FlgN is a bacterial flagellar protein that serves as a chaperone during assembly of the flagellum. The site considered here was a largely helical surface on which charged side chains lay beside small and nonpolar ones, and the binder was a nanobody.

Target sequence: MKSVRGEFVRKLGCLRLELQHLEESLRTNNLSGIEDQSRSIQDLLLDLVKQQRKLTRAEQLSLRPRFASLREDALHSLEVARRILDDSLEAMLVLVKSVQETSGYGRDAQGTSIMVDRKA

Starting nanobody: QVQLQESGGGSVQAGGSLRLSCVASGSTSGIKMVDWYRQAPGKQRELVAGITGSGYTYYGDFVKGRFTISRDNAKNTVYLQMDSLKPEDTAVYYCAAGTRDGNFHKPNYWGHGTQVTVSS

Structure prediction before any mutation:
């Protein structure tokens, strides 16, 4: 069973790769990539949980720094995703305001006009 | 299909160095991860090192900074630099690849292996 720890370490590498792919898919609005990588990440996480129970306590302790590193990478990917969403929302608000200015809709939807105001 | 060819194995005295090469050919665009494994007589195959398509690296615990994995994308080649070799490092070393069309969560292509022998 020496290969259990090696296989676990390799799967942590797989997870890191898919997090990087997801970040790229988010940046490029690649919807099929986002879906595929999210499913792959879910499958990897389920398998890692199952495999964690096969590790000895000594092996679990030796992997602590890799978990800390993975946590940092995941937090970074989440921050990138949040920034991409903020930028996309800003672009959408500009578009909605532009449509409202050409159609006159913004005046009729006065309760939401602040969100559709275009900045100069 | 992917073909993997190892080279660089041989005999060396303890404390010496070797550099292993793994050249990939065929449908290489789908390769997500490349790993080095080793198998000593009477032992199970174990992970030595791996590298993802994005350049993230990971190592087996026994490596302890003695080995370095790297990649030259222009040559479709992955290297394993092995320094401070010990008799315990004597094994057949295998290059392995995980591809998108297989379950890259584990390797699905293997080389034939190269013998490394470290004498005291």
């Amino acid at each position: 069973m020496k290969s259990v720890r090696g296989e676990f370490v390799r799967k942590l590498g797989c997870l890191r790769l898919e997090l990087q792919h997801l970040e790229e898919s988010l940046r490029t609005n690649n919807l099929s990539g986002i879906e595929d990588q999210s499913r792959s990440i879910q499958d990897l996480l389920l398998d890692l949980v199952k495999q964690q129970r096969k590790l000895t306590r000594a092996e679990q302790l030796s992997l602590r720094p890799r978990f800390a590193s993975l946590r940092e990478d995941a937090l970074h990917s989440l921050e990138v995703a949040r920034r991409i969403l903020d930028d996309s929302l800003e672009a959408m608000l500009v578009l909605v305001k532009s449509v409202q200015e050409t159609s006159g809709y913004g005046r009729d939807a006065q309760g939401t006009s602040i969100m559709v105001d275009r900045k100069a | 299909q992917v073909q993997l060819q190892e080279s660089g194995g041989g005999s060396v005295q303890a404390g010496g160095s070797l550099r292993l090469s793994c050249v990939a050919s065929g449908s290489t665009s789908g390769i997500k991860m490349v790993d080095w494994y080793r198998q000593a007589p009477g032992k199970q195959r174990e992970l030595v090192a791996g590298i993802t398509g994005s350049g993230y690296t990971y190592y087996g615990d026994f490596v302890k900074g003695r080995f370095t994995i790297s990649r030259d994308n222009a040559k479709n080649t992955v290297y394993l630099q092995m320094d401070s070799l010990k008799p315990e490092d004597t094994a057949v070393y295998y290059c392995a690849a995980g591809t998108r069309d297989g379950n890259f969560h584990k390797p699905n292509y293997w080389g034939h292996g190269t013998q490394v022998t470290v004498s005291s």

However plausible they appear, the structures and binding effects described here were all predicted, and none was measured.

In the starting model, the target's Arg10 sat at the center of the interface. It formed a salt bridge with the nanobody's Asp35, lay against Met33, Tyr58 and Pro107, and made hydrogen bonds to the backbone of the CDR3 loop. The CDR2 loop covered the target from Val9 to Gln20, while framework Asp61 paired with target Arg5 and Arg66. Each candidate carried one or more swaps and was compared with the parent sequence, meaning the best design up to that point.

The first candidate, T52Y/S54N, was strongly disfavored by the calculation. In the parent's CDR2, Thr52 had rested on target Leu17 and Ser54 had hydrogen-bonded to target Gln20. With both replaced, no reliable complex emerged. A tyrosine ring may have been too large for the space beside Leu17, although the effects of the two swaps could not be separated.

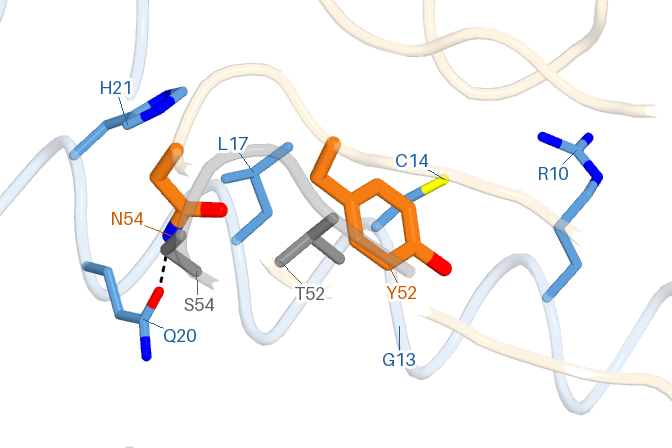
T52Y/S54N near target Leu17, Gln20 and His21, with old side chains in gray, new ones in orange and target residues in blue. Only one of the repeated predictions is pictured each time, with dashes for its possible hydrogen bonds; the discussion ignores those that don't recur across predictions.

K32Q, in CDR1, was favored and entered the parent sequence. Lys32 had lain against target His21, whereas glutamine only grazed His21 and Leu17, so added contact did not explain the gain. One possibility was that a neutral amide cost less than a charged amine to hold near these residues.

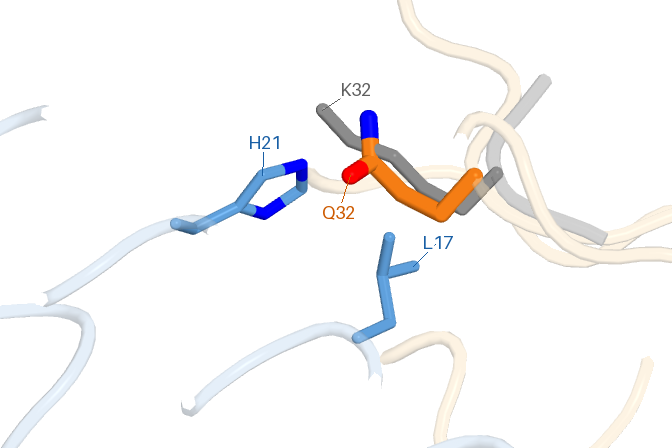
K32Q beside target Leu17 and His21.

The calculation weighed heavily against D35G/T52E/Y56H, for which it found no dependable binding mode. The swaps removed the salt bridge to target Arg10, put a carboxylate where threonine had met nonpolar Leu17, and shrank the ring that had covered target Gly13 and Arg16. Any of these could have contributed.

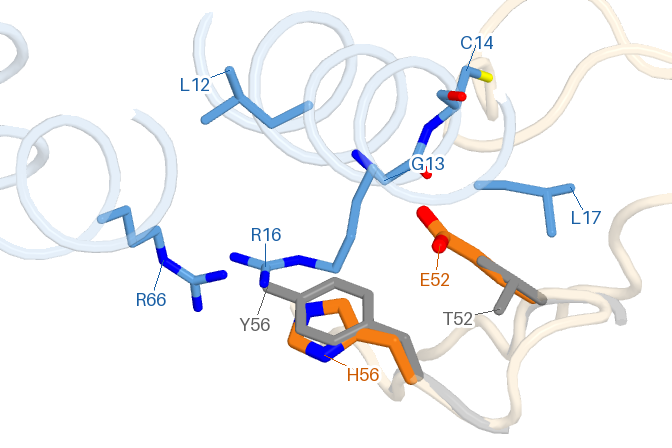
Y56H and T52E laid onto the parent's pose, near target Gly13, Arg16 and Leu17.

D35N alone was also strongly disfavored. Asparagine has nearly the shape of aspartate and can still form hydrogen bonds, but it offers no negative charge to the guanidinium group of target Arg10. That so small a change left no convincing complex suggested that the charge itself mattered.

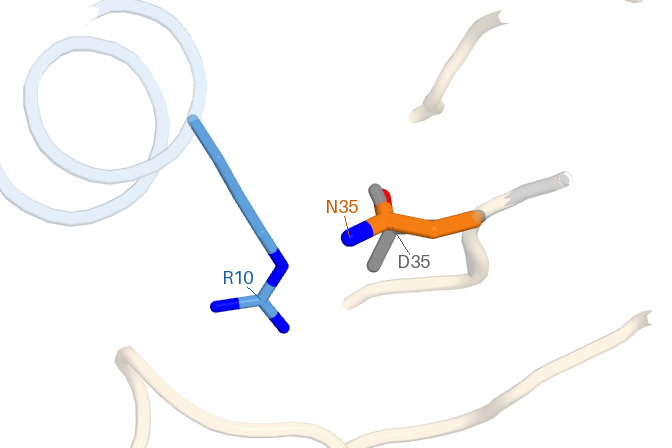
D35N superimposed on the parent's pose, with target Arg10.

P107Y, in CDR3, was disfavored by a wide margin. Proline had pressed against target Arg10, and the tyrosine variant could not be placed with confidence. The large ring may have crowded the arginine or disturbed the loop around it.

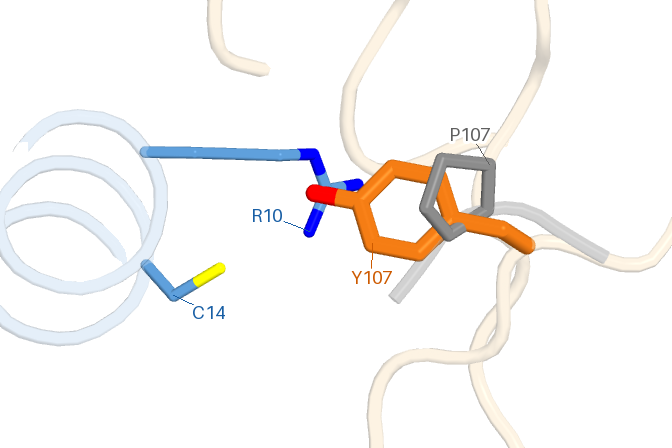
P107Y laid onto the parent's pose, beside target Arg10 and Cys14.

The candidate M33I/S54H/H105Q was disfavored, though less severely. Ile33 kept contact with target Cys14 and reached Leu17, but gave up methionine's contacts with Arg10 and Gly13. His54 leaned on target Leu17 and Gln20, and its hydrogen bond went to Glu24 instead of Gln20. Gln105 retained the backbone bond to target Arg10 and the contact with Leu44 while losing Ser40. The new interactions apparently did not repay the losses, but no single swap could be blamed.

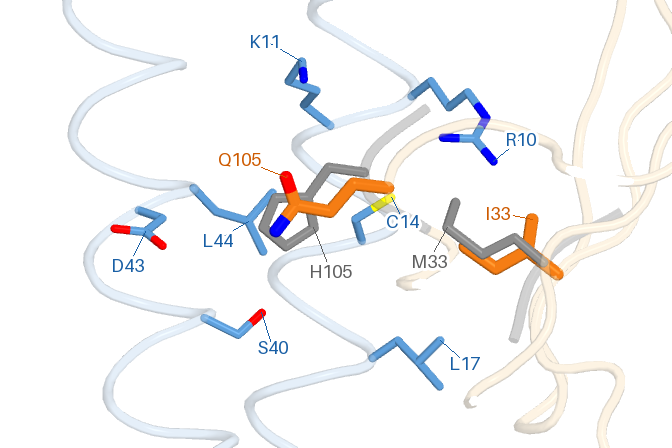
H105Q and M33I among target Arg10, Cys14, Leu17, Ser40 and Leu44.

D35Y/T52E/Y56K was strongly disfavored and yielded no trustworthy model of the complex. Target Arg10 again lost its acidic partner, and glutamate again replaced the threonine facing Leu17. In addition, lysine took the place of a tyrosine that had lain along target Arg16, which may have brought like charges together.

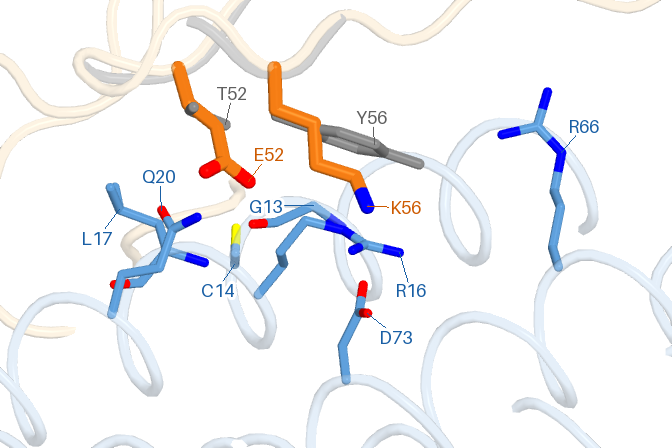
Y56K and T52E overlaid on the parent's pose, near target Gly13, Arg16 and Leu17.

The calculation was indifferent to H105Y, and the swap was not kept. Tyrosine preserved the backbone bond to target Arg10 but left Ser40 and Leu44 for Leu17 and Glu18, hydrogen-bonding to the latter. Elsewhere in CDR3, Arg100 gained a salt bridge to target Asp36 and Asn103 took up Ser40, while Phe104 lost its backbone bond to Arg10 and its contact with Glu18. The loop seemed to have exchanged one set of interactions for another of similar worth.

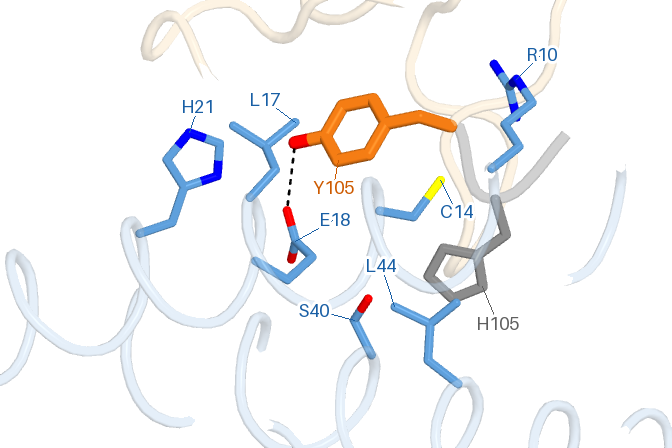
H105Y with target Arg10, Leu17, Glu18, Ser40 and Leu44.

D35L was heavily disfavored. Leucine branches as aspartate does, but it could give target Arg10 neither a countercharge nor a side-chain hydrogen bond, and no reliable arrangement was found. Together with D35N, this pointed to a need for the carboxylate that shape alone could not meet.

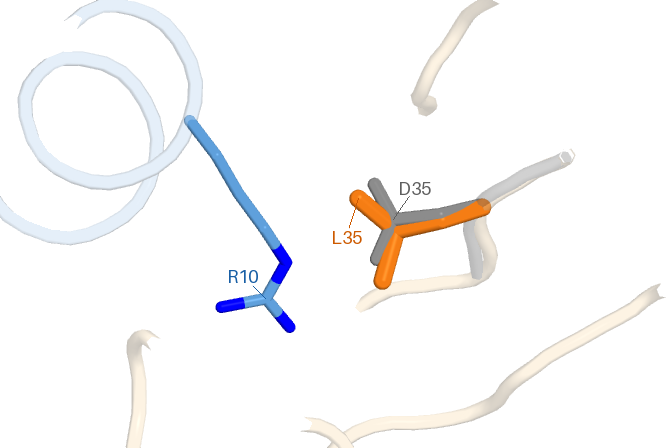
D35L laid onto the parent's pose, facing target Arg10.

The CDR3 swap K106Y was likewise strongly disfavored. Lys106 had only brushed target Arg10, so its contacts did not explain why the variant lacked a credible complex. An effect on the conformation of the loop was possible.

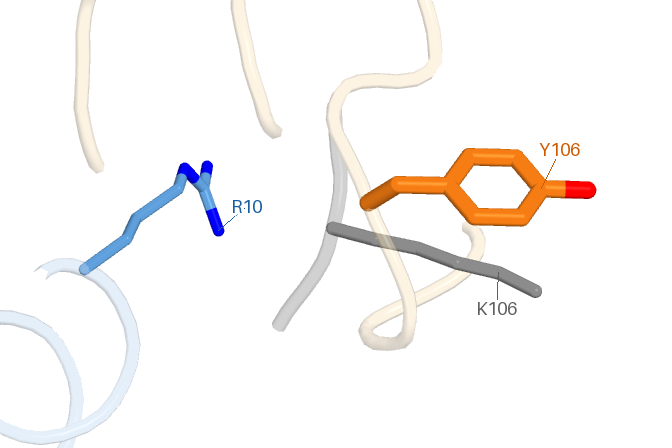
K106Y superimposed on the parent's pose, near target Arg10.

N103G/P107Q was favored by the calculation, and both swaps were carried forward. Asn103 had made no consistent contact, whereas the backbone of Gly103 hydrogen-bonded to target Ser40. Gln107 stayed against target Arg10 and added a hydrogen bond to Lys2. The nanobody's framework Tyr37 now engaged target Lys2 and Glu7, and its Met33 reached Leu17. In exchange, its Phe104 left Cys14 and Glu18, and its His105 lost the bond to Ser40. Glycine may have allowed a new backbone conformation, and slender glutamine may have fitted where tyrosine had not, but neither swap was tested alone.

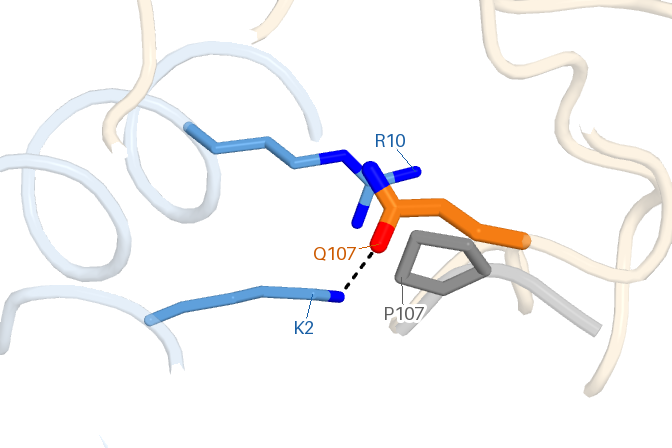
P107Q with target Lys2 and Arg10.

Against this new parent sequence, M33W/R100S/H105V was strongly disfavored. Met33 had fitted among target Arg10, Cys14 and Leu17. Arg100 had formed salt bridges with target Glu18 and Asp36, and His105 had also hydrogen-bonded to Glu18. The candidate put a bulky indole in place of a flexible chain and removed both partners of Glu18, and either change might have explained the absence of a dependable complex.

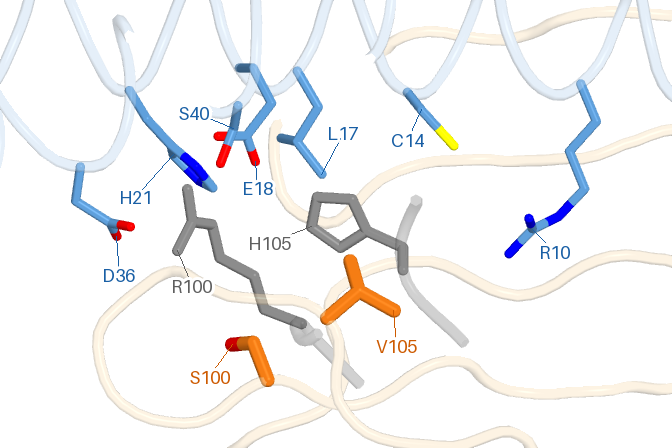
H105V and R100S laid onto the parent's pose, near target Cys14, Glu18, Asp36 and Ser40.

The calculation also sharply disfavored Q32R/G103A and could not settle on a placement for it. In the parent, Gln32 had by now formed a hydrogen bond to target His21, and the Gly103 backbone held target Ser40. Arginine restored the positive charge that K32Q had removed, while alanine's methyl group may have restricted the loop. Both readings agreed with earlier results, though neither was isolated here.

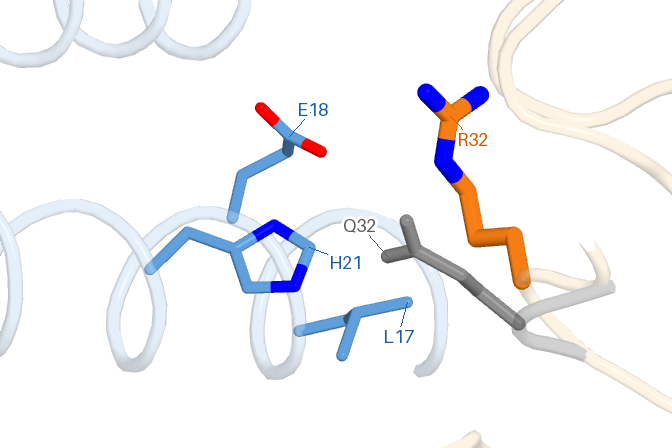
Q32R overlaid on the parent's pose, beside target Leu17, Glu18 and His21.

Y56E/F104K was disfavored. Glu56 formed a salt bridge with target Arg16 and a hydrogen bond to Gln20, but no longer covered Gly13. Lys104 paired with target Asp43, whereas phenylalanine had spread across Asp43, Leu44 and Asp47. The backbone bonds from nanobody positions 104 and 105 to target Arg10 also disappeared. Surface ion pairs must compete with water, and these apparently did not make up for the lost aromatic packing and backbone bonds.

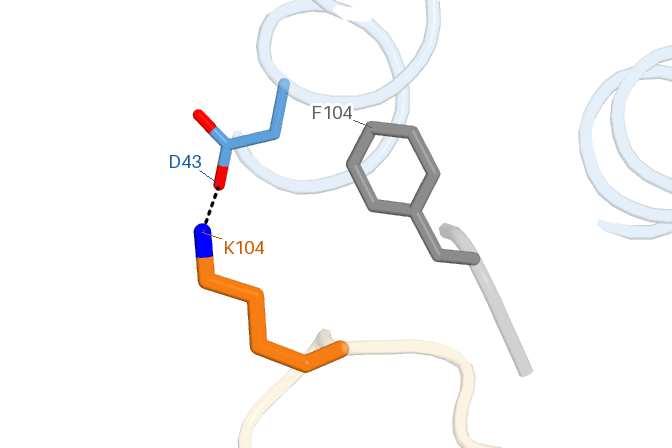
F104K beside target Asp43, with the parent nanobody laid onto the new pose.

S54N/Q107P was disfavored as well. Asn54 kept the hydrogen bond to target Gln20 and added packing against Leu17 and Gln20. The restored proline still touched target Arg10 but could not bond to Lys2, and framework Tyr37 and Gln44 lost their packing against target Glu7 and Met1, respectively. These losses near the target's N-terminus were a plausible cause, although a cost from Asn54 could not be excluded.

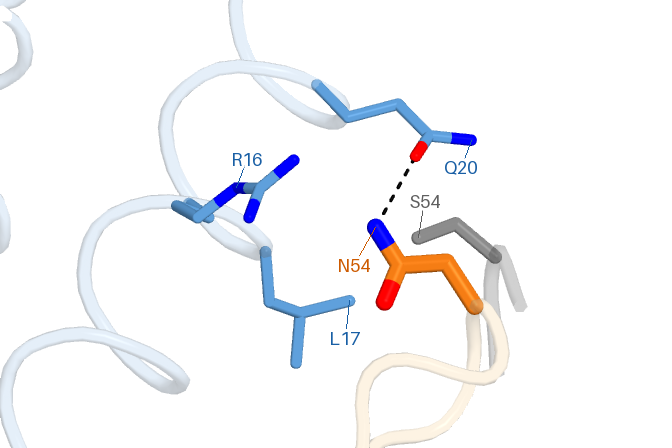
S54N near target Arg16, Leu17 and Gln20.

The calculation favored T28I/S54T/G102N, which became the parent sequence. Thr54 preserved serine's hydrogen bond to target Gln20 and, being larger by a methyl group, also nestled against Leu17 and Gln20. Position 28 made no lasting contact before or after, and Asn102 lost glycine's faint contact with target Glu18 and Ser40. Elsewhere, nanobody Arg45 met target Lys2, and Arg100 and His105 closed in on Glu18, while the links from Met33 to Leu17, Arg100 to Ser40 and the Phe104 backbone to Arg10 lapsed. Thr54 offered the most direct explanation, but the gain belonged to the three swaps together.

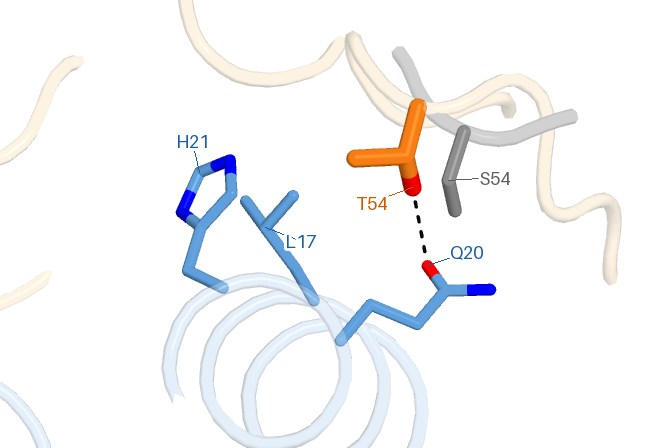
S54T with target Leu17, Gln20 and His21.

V34T, in CDR1, was neither favored nor disfavored, and valine was retained. The two side chains are similar in size and shape, and neither made consistent contact with the target.

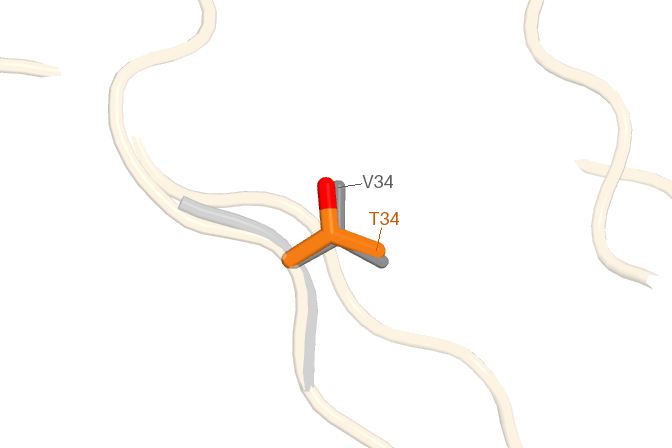
V34T, with no target residue close enough to be drawn.

The best design overall was therefore T28I/K32Q/S54T/G102N/N103G/P107Q. The calculation strongly favored it over the starting nanobody and modelled its interface with confidence.

Final nanobody: QVQLQESGGGSVQAGGSLRLSCVASGSISGIQMVDWYRQAPGKQRELVAGITGTGYTYYGDFVKGRFTISRDNAKNTVYLQMDSLKPEDTAVYYCAAGTRDNGFHKQNYWGHGTQVTVSS

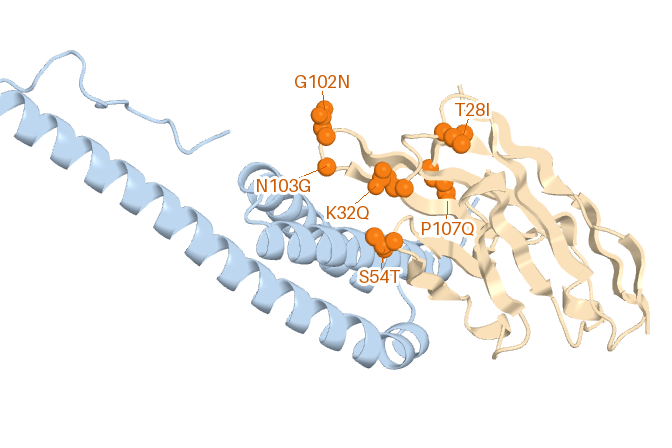
The whole final complex, with the target in pale blue, the nanobody in pale orange and the side chains that differ from the start as orange spheres.

Above all, the predictions favored a binder that enclosed target Arg10, with the carboxylate of Asp35 as its partner and Met33, Leu47, Tyr58 and Gln107 around it. Along the same helix, the preferred design laid Tyr56 over target Gly13 and Arg16, set compact threonines at positions 52 and 54 against Leu17, and had neutral glutamine at position 32. In CDR3 it used Arg100 to pair with target Glu18 and Asp36, a hydrogen-bonding ring at position 105, and glycine at position 103 for a backbone bond to Ser40. Gln107 and the framework residues Tyr37, Arg45 and Trp110 extended the interface to target Lys2, while Asp61 paired with Arg5 and Arg66, although the framework positions were never varied.

The clearest changes to avoid were loss of the charge at binder position 35 and tyrosine at position 106 or 107. On the weaker evidence of combined swaps, the predictions also argued against bulky rings at positions 33 and 52, an acid facing target Leu17, and the exchange of Tyr56 and Phe104 for charged residues, even when those residues found salt-bridge partners.